The binder covered a largely hydrophobic surface of the target, formed by leucine and aromatic side chains on a set of strands, a neighboring helix, and a polar loop between them. The target was a Spirosoma endophyticum protein annotated as a Tat (twin-arginine translocation) pathway signal sequence, possibly one domain of it, and the binder was a 64-residue minibinder with two helices. All structures and binding effects described here came from prediction rather than measurement.

Target sequence: MTEYNLNKLTRRKLINLAFTSAAFLAEVTQPAFKLELYYFEGHFIEVSYRKKKPVNEAVHWQICTVNHFPDSPDNTNYLTIYLTQITLPMGKMKN

Starting binder sequence: NKAFDVLLEIFKDNRSQFYGAADGLYAMYKQAFALGKKYAKEAKELYKKYEELMELIEELEKEV

Each candidate added several swaps to the working design, the best binder up to that point, and was compared with it. Swaps always refer to the binder.

## Candidate 1

D13F+Q31K+E42F altered Asp13, which had no steady target contact, and two interface residues. Gln31 hydrogen-bonded to the backbone of target Asp71 and Ser72 and lay against Thr76 and Leu79, while Glu42 rested on target Leu83 and Thr84. The calculation strongly disfavored the candidate and gave no reliable pose. Lysine may have been a poor substitute for the hydrogen-bonding amide, although its effect was not isolated.

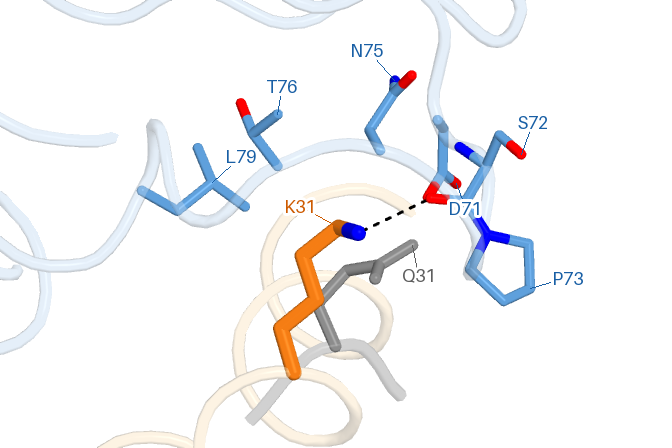
Q31K beside target Asp71, Ser72, Thr76 and Leu79, with the old side chain gray, the new one orange and target residues blue. The close-ups each come from a single predicted structure, whose polar contacts are dashed; the discussion ignores those that don't recur across predictions.

## Candidate 2

In F18M+G20Y, Phe18 had no steady partner and Gly20 only grazed target Ala23 and Tyr39. This candidate was predicted to bind more weakly. Met18 reached target Met90, Tyr20 met target Phe40 and hydrogen-bonded to Glu41, and binder Gln17 gained a hydrogen bond to the backbone of target Ala22. These added contacts did not explain the decline.

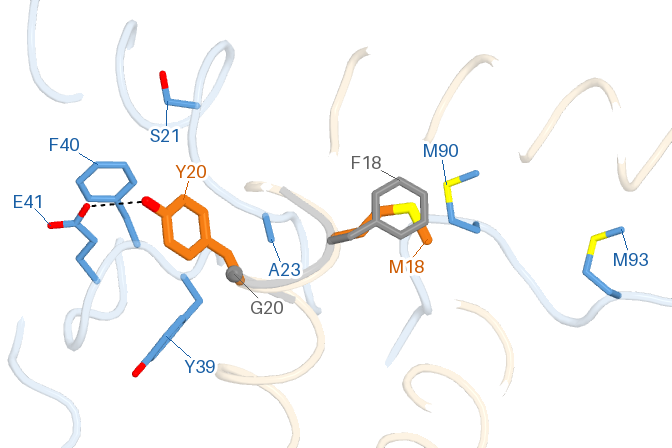
G20Y+F18M among target Ala23, Tyr39, Phe40, Glu41 and Met90.

## Candidate 3

D13Y+M28I+L46T replaced the noncontacting Asp13, along with Met28, which lay against target Leu25, Leu37 and Phe44, and Leu46, which touched target Ile86. The modelled interaction became much weaker, and the binder could not be placed with confidence. Shorter, β-branched side chains may have fitted these hydrophobic surfaces less well.

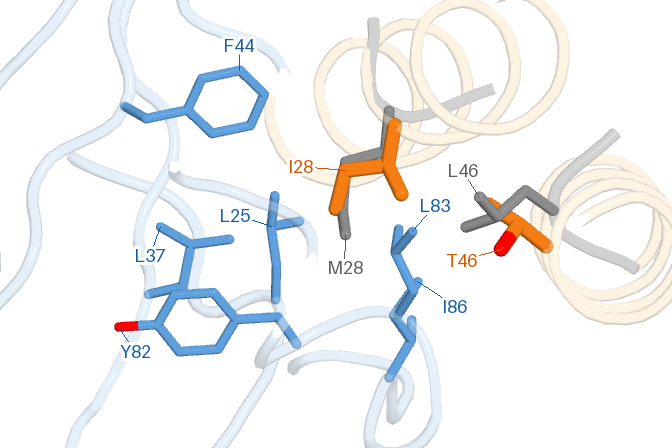
M28I+L46T with target Leu25, Leu37, Phe44 and Ile86.

## Candidate 4

M28N+L35M+Y39F changed Met28 on the target's strands, Leu35 on target Thr76, and the binder's loop residue Tyr39 on target Thr80 and Leu83. The predicted effect was large and negative. No dependable complex emerged; a plausible cause was the short, polar asparagine facing a nonpolar patch.

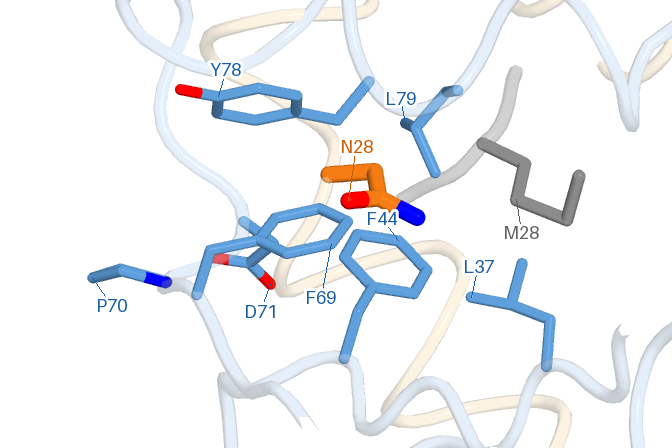
M28N overlaid on the working design's pose, near target Leu37, Phe44 and Leu79.

## Candidate 5

Before D23H+A32E+E42P, Asp23 touched target Tyr39, Ala32 sat against target Leu83, and Glu42 covered target Leu83 and Thr84. Much weaker binding was predicted, with the pose left uncertain. Glutamate at position 32 probably pressed a charge against leucine, and proline could have disturbed the binder's second helix.

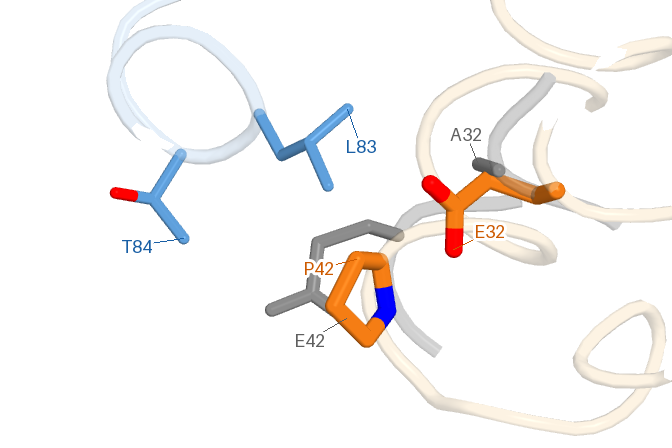
E42P+A32E beside target Leu83 and Thr84.

## Candidate 6

G20I+E42Y enlarged Gly20, in marginal contact with target Ala23 and Tyr39, and Glu42, on target Leu83 and Thr84. The pair was disfavored by the calculation. Ile20 packed against target Ala23, Tyr39 and Phe40, and Tyr42 kept the glutamate's partners. As in candidate 2, a larger residue at position 20 added contacts, which left the loss unexplained.

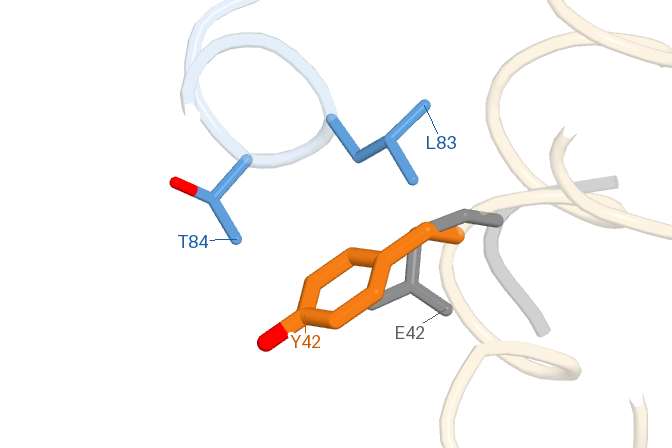
E42Y next to target Leu83 and Thr84.

## Candidate 7

A27L+L46I replaced Ala27, nestled against target Tyr39, Phe44 and Asp71, and Leu46, next to target Ile86. The candidate was predicted to bind far more weakly and had no trustworthy pose. The binder's first helix may have run too close to the target at position 27 to accommodate leucine.

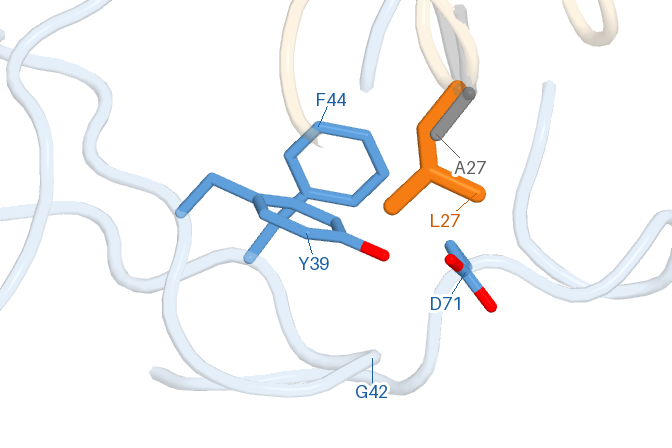
A27L superimposed on the working design's pose, with target Tyr39, Phe44 and Asp71.

## Candidate 8

A27K+M28N+E42P changed Ala27 and Met28, both in the patch around target Phe44, and Glu42, on target Leu83 and Thr84. The modelled interaction weakened sharply, and new contacts could not be assigned. Likely liabilities were two polar side chains in a hydrophobic patch and a proline within a helix.

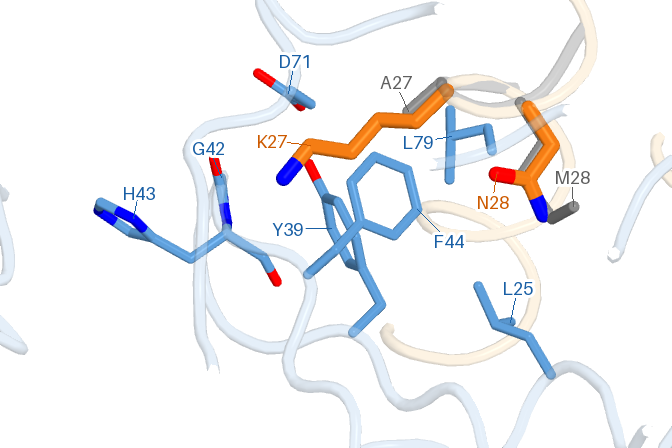
M28N+A27K laid onto the working design's pose, near target Leu25, Tyr39, Phe44 and Asp71.

## Candidate 9

In Q17E+A21V+E42W, Gln17 had hydrogen-bonded to the backbone of target Thr20, Ala21 had brushed target Ala23 and Leu25, and Glu42 had touched target Leu83 and Thr84. The predicted effect was negative, and the binding geometry was unresolved. Glutamate lacks glutamine's hydrogen-bond donor, which may have mattered, as may the added bulk at the other sites.

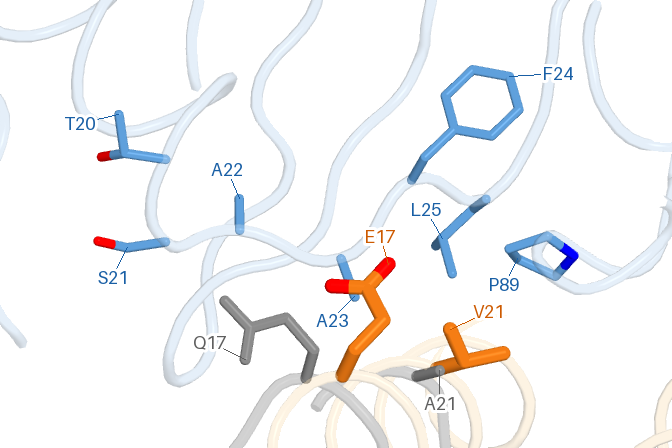
A21V+Q17E with target Thr20, Ala23 and Leu25.

## Candidate 10

A32E+K49Q exchanged Ala32, against target Leu83, and Lys49, along target Ile86 and Leu88. The calculation disfavored it heavily, yielding no convincing placement. This second loss involving A32E suggested that a larger, charged residue was ill suited to the surface at target Leu83, though the swap was never tested alone.

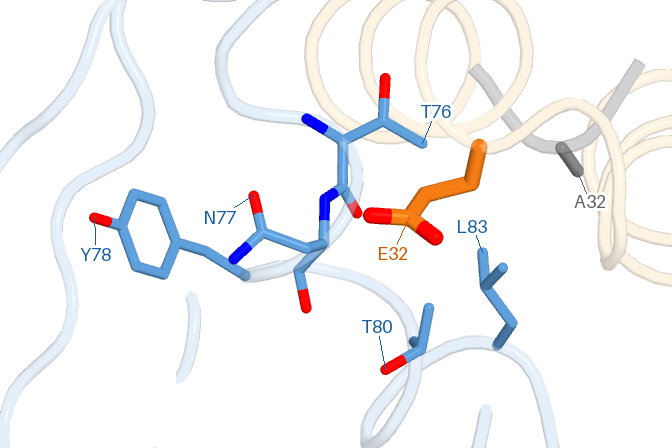
A32E placed on the working design's pose, beside target Thr76, Thr80 and Leu83.

## Candidate 11

V6I+Q31H+L60F changed Val6 and Leu60, neither in steady contact, and Gln31, which bridged the backbone of target Asp71 and Ser72 and the helical residues Thr76 and Leu79. The candidate was predicted to bind more tightly and became the working design.

His31 kept the packing against target Thr76 and Leu79, added Phe44, and hydrogen-bonded to Asp71 and Thr76. Binder Lys30 gained a salt bridge to target Asp71, while binder Ala27 lost touch with target Phe44 and Asp71. Because Ile6 and Phe60 made no steady contacts, histidine was the likeliest contributor, its ring offering both a flat packing face and polar nitrogens to a site of mixed character.

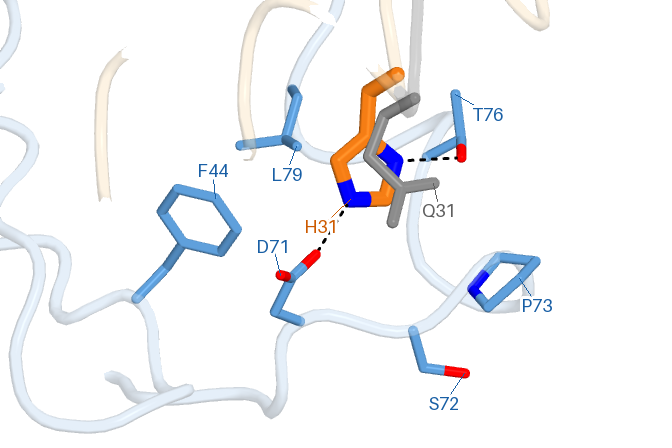
Q31H among target Phe44, Asp71, Ser72, Thr76 and Leu79.

## Candidate 12

I10S+F18Y+E55K altered Phe18, which by now lay against target Met90 and Met93, and the noncontacting Ile10 and Glu55. The predicted effect was positive, and all three swaps were carried forward. Tyr18 retained both methionines, Ser10 just reached target Met93, and Lys55 had no steady partner. Such similar contacts offered no clear reason for the gain.

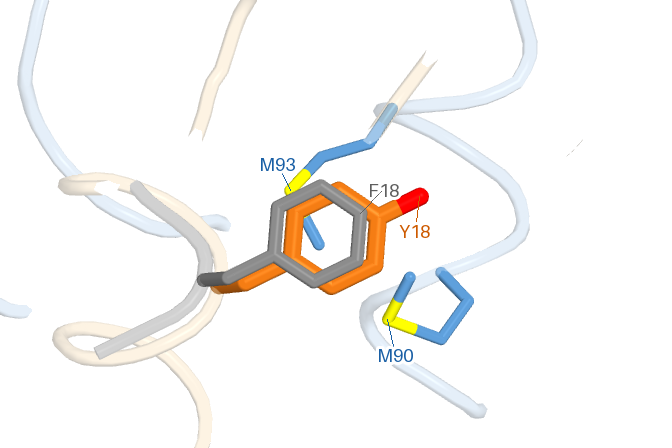
F18Y beside target Met90 and Met93.

## Candidate 13

A21I+H31S+L46F replaced His31, with its packing and its hydrogen bonds to target Asp71 and Thr76, and two lightly engaged residues: Ala21, near target Ala23, Leu25 and Met93, and Leu46, near target Leu83 and Ile86. The modelled interaction grew far weaker. Ser31 only skimmed target Thr76 and Leu79, Ile21 stayed marginal, Phe46 met target Leu83, and binder Gln17 lost its bond to target Thr20. Serine was probably too small to replace the histidine's network.

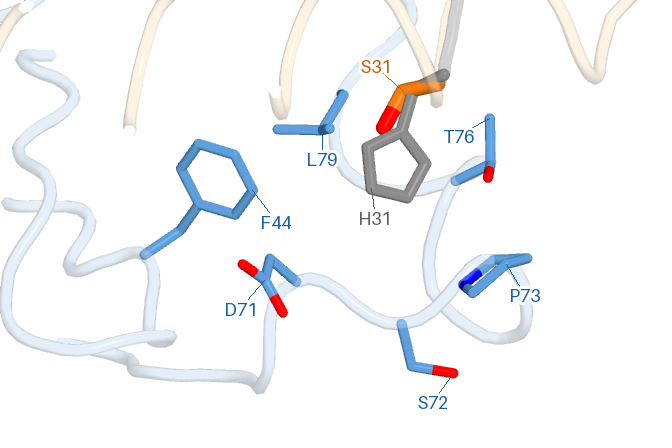
H31S with target Phe44, Asp71, Thr76 and Leu79.

## Candidate 14

S10Y+Y18E+L25K changed Ser10, at the edge of target Met93, Tyr18, on target Met90 and Met93, and Leu25, then on target Pro89. It was strongly disfavored by the calculation, and no pose could be relied on. Two new charges facing this nonpolar stretch of the target offered a reasonable explanation.

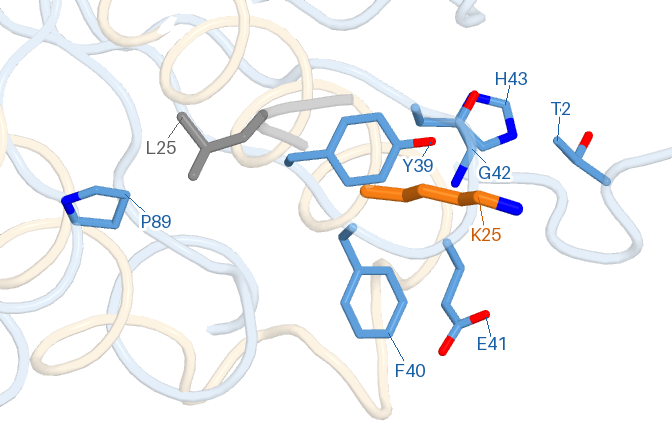
L25K overlaid on the working design's pose, with target Tyr39, Phe40, Glu41 and Pro89.

## Candidate 15

Q17I+Y47K replaced Gln17, hydrogen-bonded to the backbone of target Thr20, and Tyr47, which had no steady contact. The modelled interaction became stronger, and both swaps entered the working design. Ile17 packed against target Ala23 and Met93, whereas Lys47 stayed off the interface. Binder Met28 also gained target Tyr82 and Ile86, and binder Leu56 reached target Met90. Broader hydrophobic packing appeared to outweigh the lost hydrogen bond.

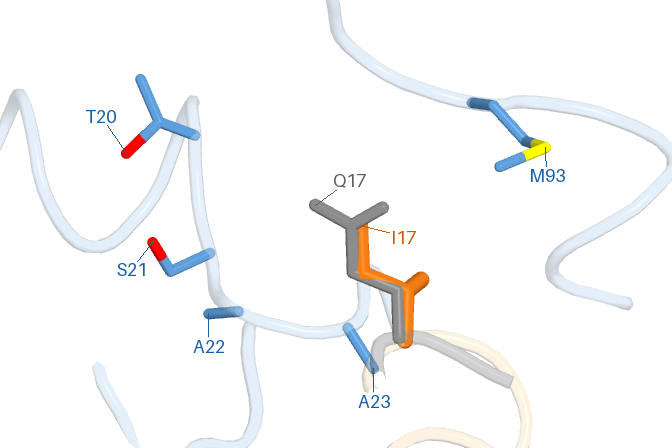
Q17I near target Thr20, Ala23 and Met93.

## Candidate 16

S10I+H31Q+K55E restored three starting residues. Ser10 and Lys55 had no steady contacts, while His31 engaged target Phe44, Asp71, Thr76 and Leu79. Predicted binding was much weaker. Gln31 hydrogen-bonded to target Thr76 and the backbone of Asp71 and Ser72 but missed Phe44, and binder Met28 traded target Leu79 for Leu25. Hydrogen bonds apparently did not compensate for the ring's packing.

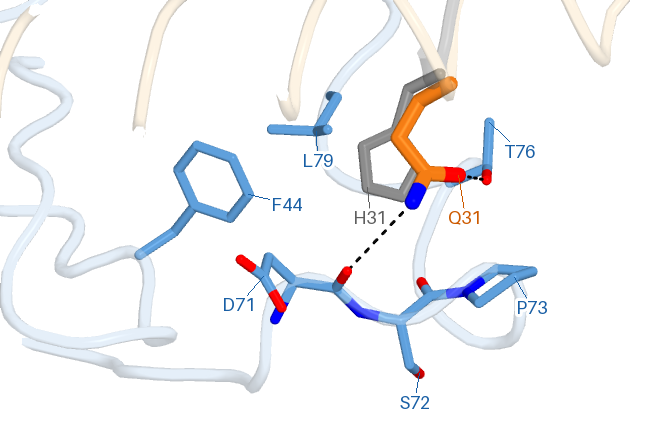
H31Q among target Phe44, Asp71, Ser72 and Thr76.

## Candidate 17

L7K+L53V changed Leu7, which touched target Met90, and Leu53, which had no steady partner. The calculation disfavored the candidate. Val53 reached target Met90, but Lys7 made no steady contact and binder Leu56 also left that methionine. The valine probably covered it less well than the leucines had.

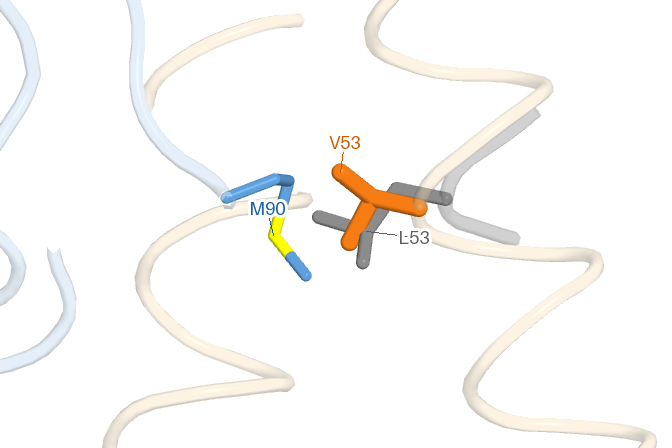
L53V beside target Met90.

## Candidate 18

S10I+Y18F+H31Q reverted the noncontacting Ser10, Tyr18 on target Met90, and His31 at the site bounded by target Phe44, Asp71, Thr76 and Leu79. The predicted effect was strongly negative. Ile10 and Phe18 had no steady contacts, Gln31 hydrogen-bonded to target Ser72 and Thr76 without reaching Phe44, and binder Met28 lost target Leu79 and Tyr82. The parallel with candidate 16 pointed to the loss of histidine, although both candidates also carried S10I.

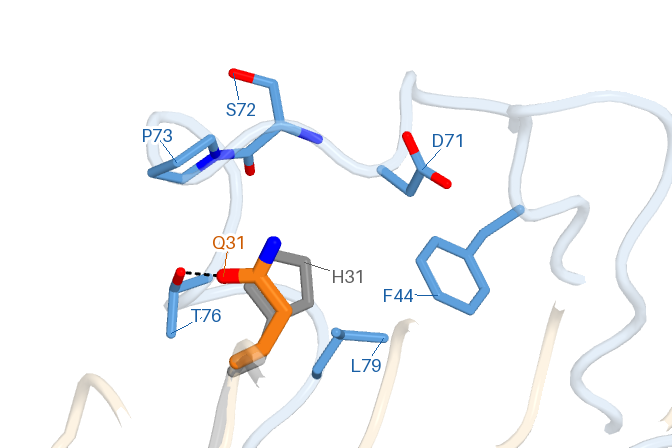
H31Q with target Phe44, Ser72, Thr76 and Leu79.

## Final design and target preferences

The best design was candidate 15, which carried V6I+I10S+Q17I+F18Y+Q31H+Y47K+E55K+L60F relative to the start. It was predicted to bind far more tightly than the starting binder, and its interface was modelled with confidence.

Final binder sequence: NKAFDILLESFKDNRSIYYGAADGLYAMYKHAFALGKKYAKEAKELKKKYEELMKLIEEFEKEV

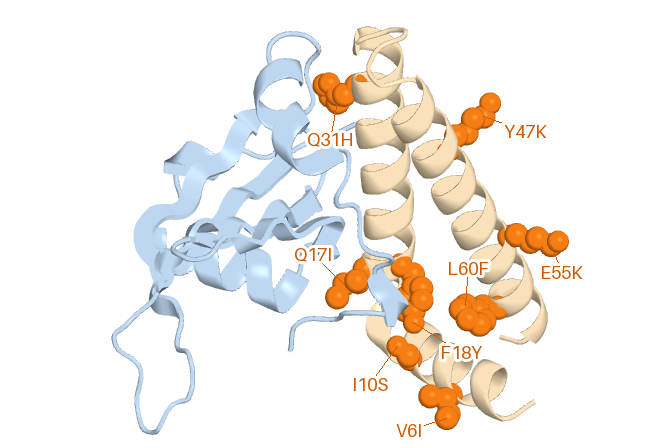
The final complex, with the target pale blue, the binder pale orange, and side chains that differ from the start as orange spheres.

No swap was tested alone, so preferences at single positions remained inferences. The predictions favored an interface centered on the binder's first helix. There, a flexible hydrophobic Met28 spanned target Leu37, Phe44, Leu79, Tyr82, Leu83 and Ile86, and His31 combined ring packing with hydrogen bonds to target Asp71 and Thr76. Binder Lys30 supplied a positive charge beside target Asp71, and small alanines at binder positions 27 and 32 sat close to target Tyr39 and Leu83.

The predictions also favored nonpolar or aromatic cover for the target's methionines, with binder Ile17 on Met93 and binder Leu7, Tyr18 and Leu56 on Met90. Binder Leu35, Tyr39, Glu42 and Leu46 completed the interface along the target from Thr76 to Ile86.

The changes to avoid, as judged from disfavored combinations, were new charges at binder positions 7, 18, 25 and 32, bulk at 20, 21 and 27, a polar or β-branched residue at 28, proline or an aromatic residue at 42, and lysine, serine or glutamine at 31. Additional contacts alone did not ensure tighter predicted binding.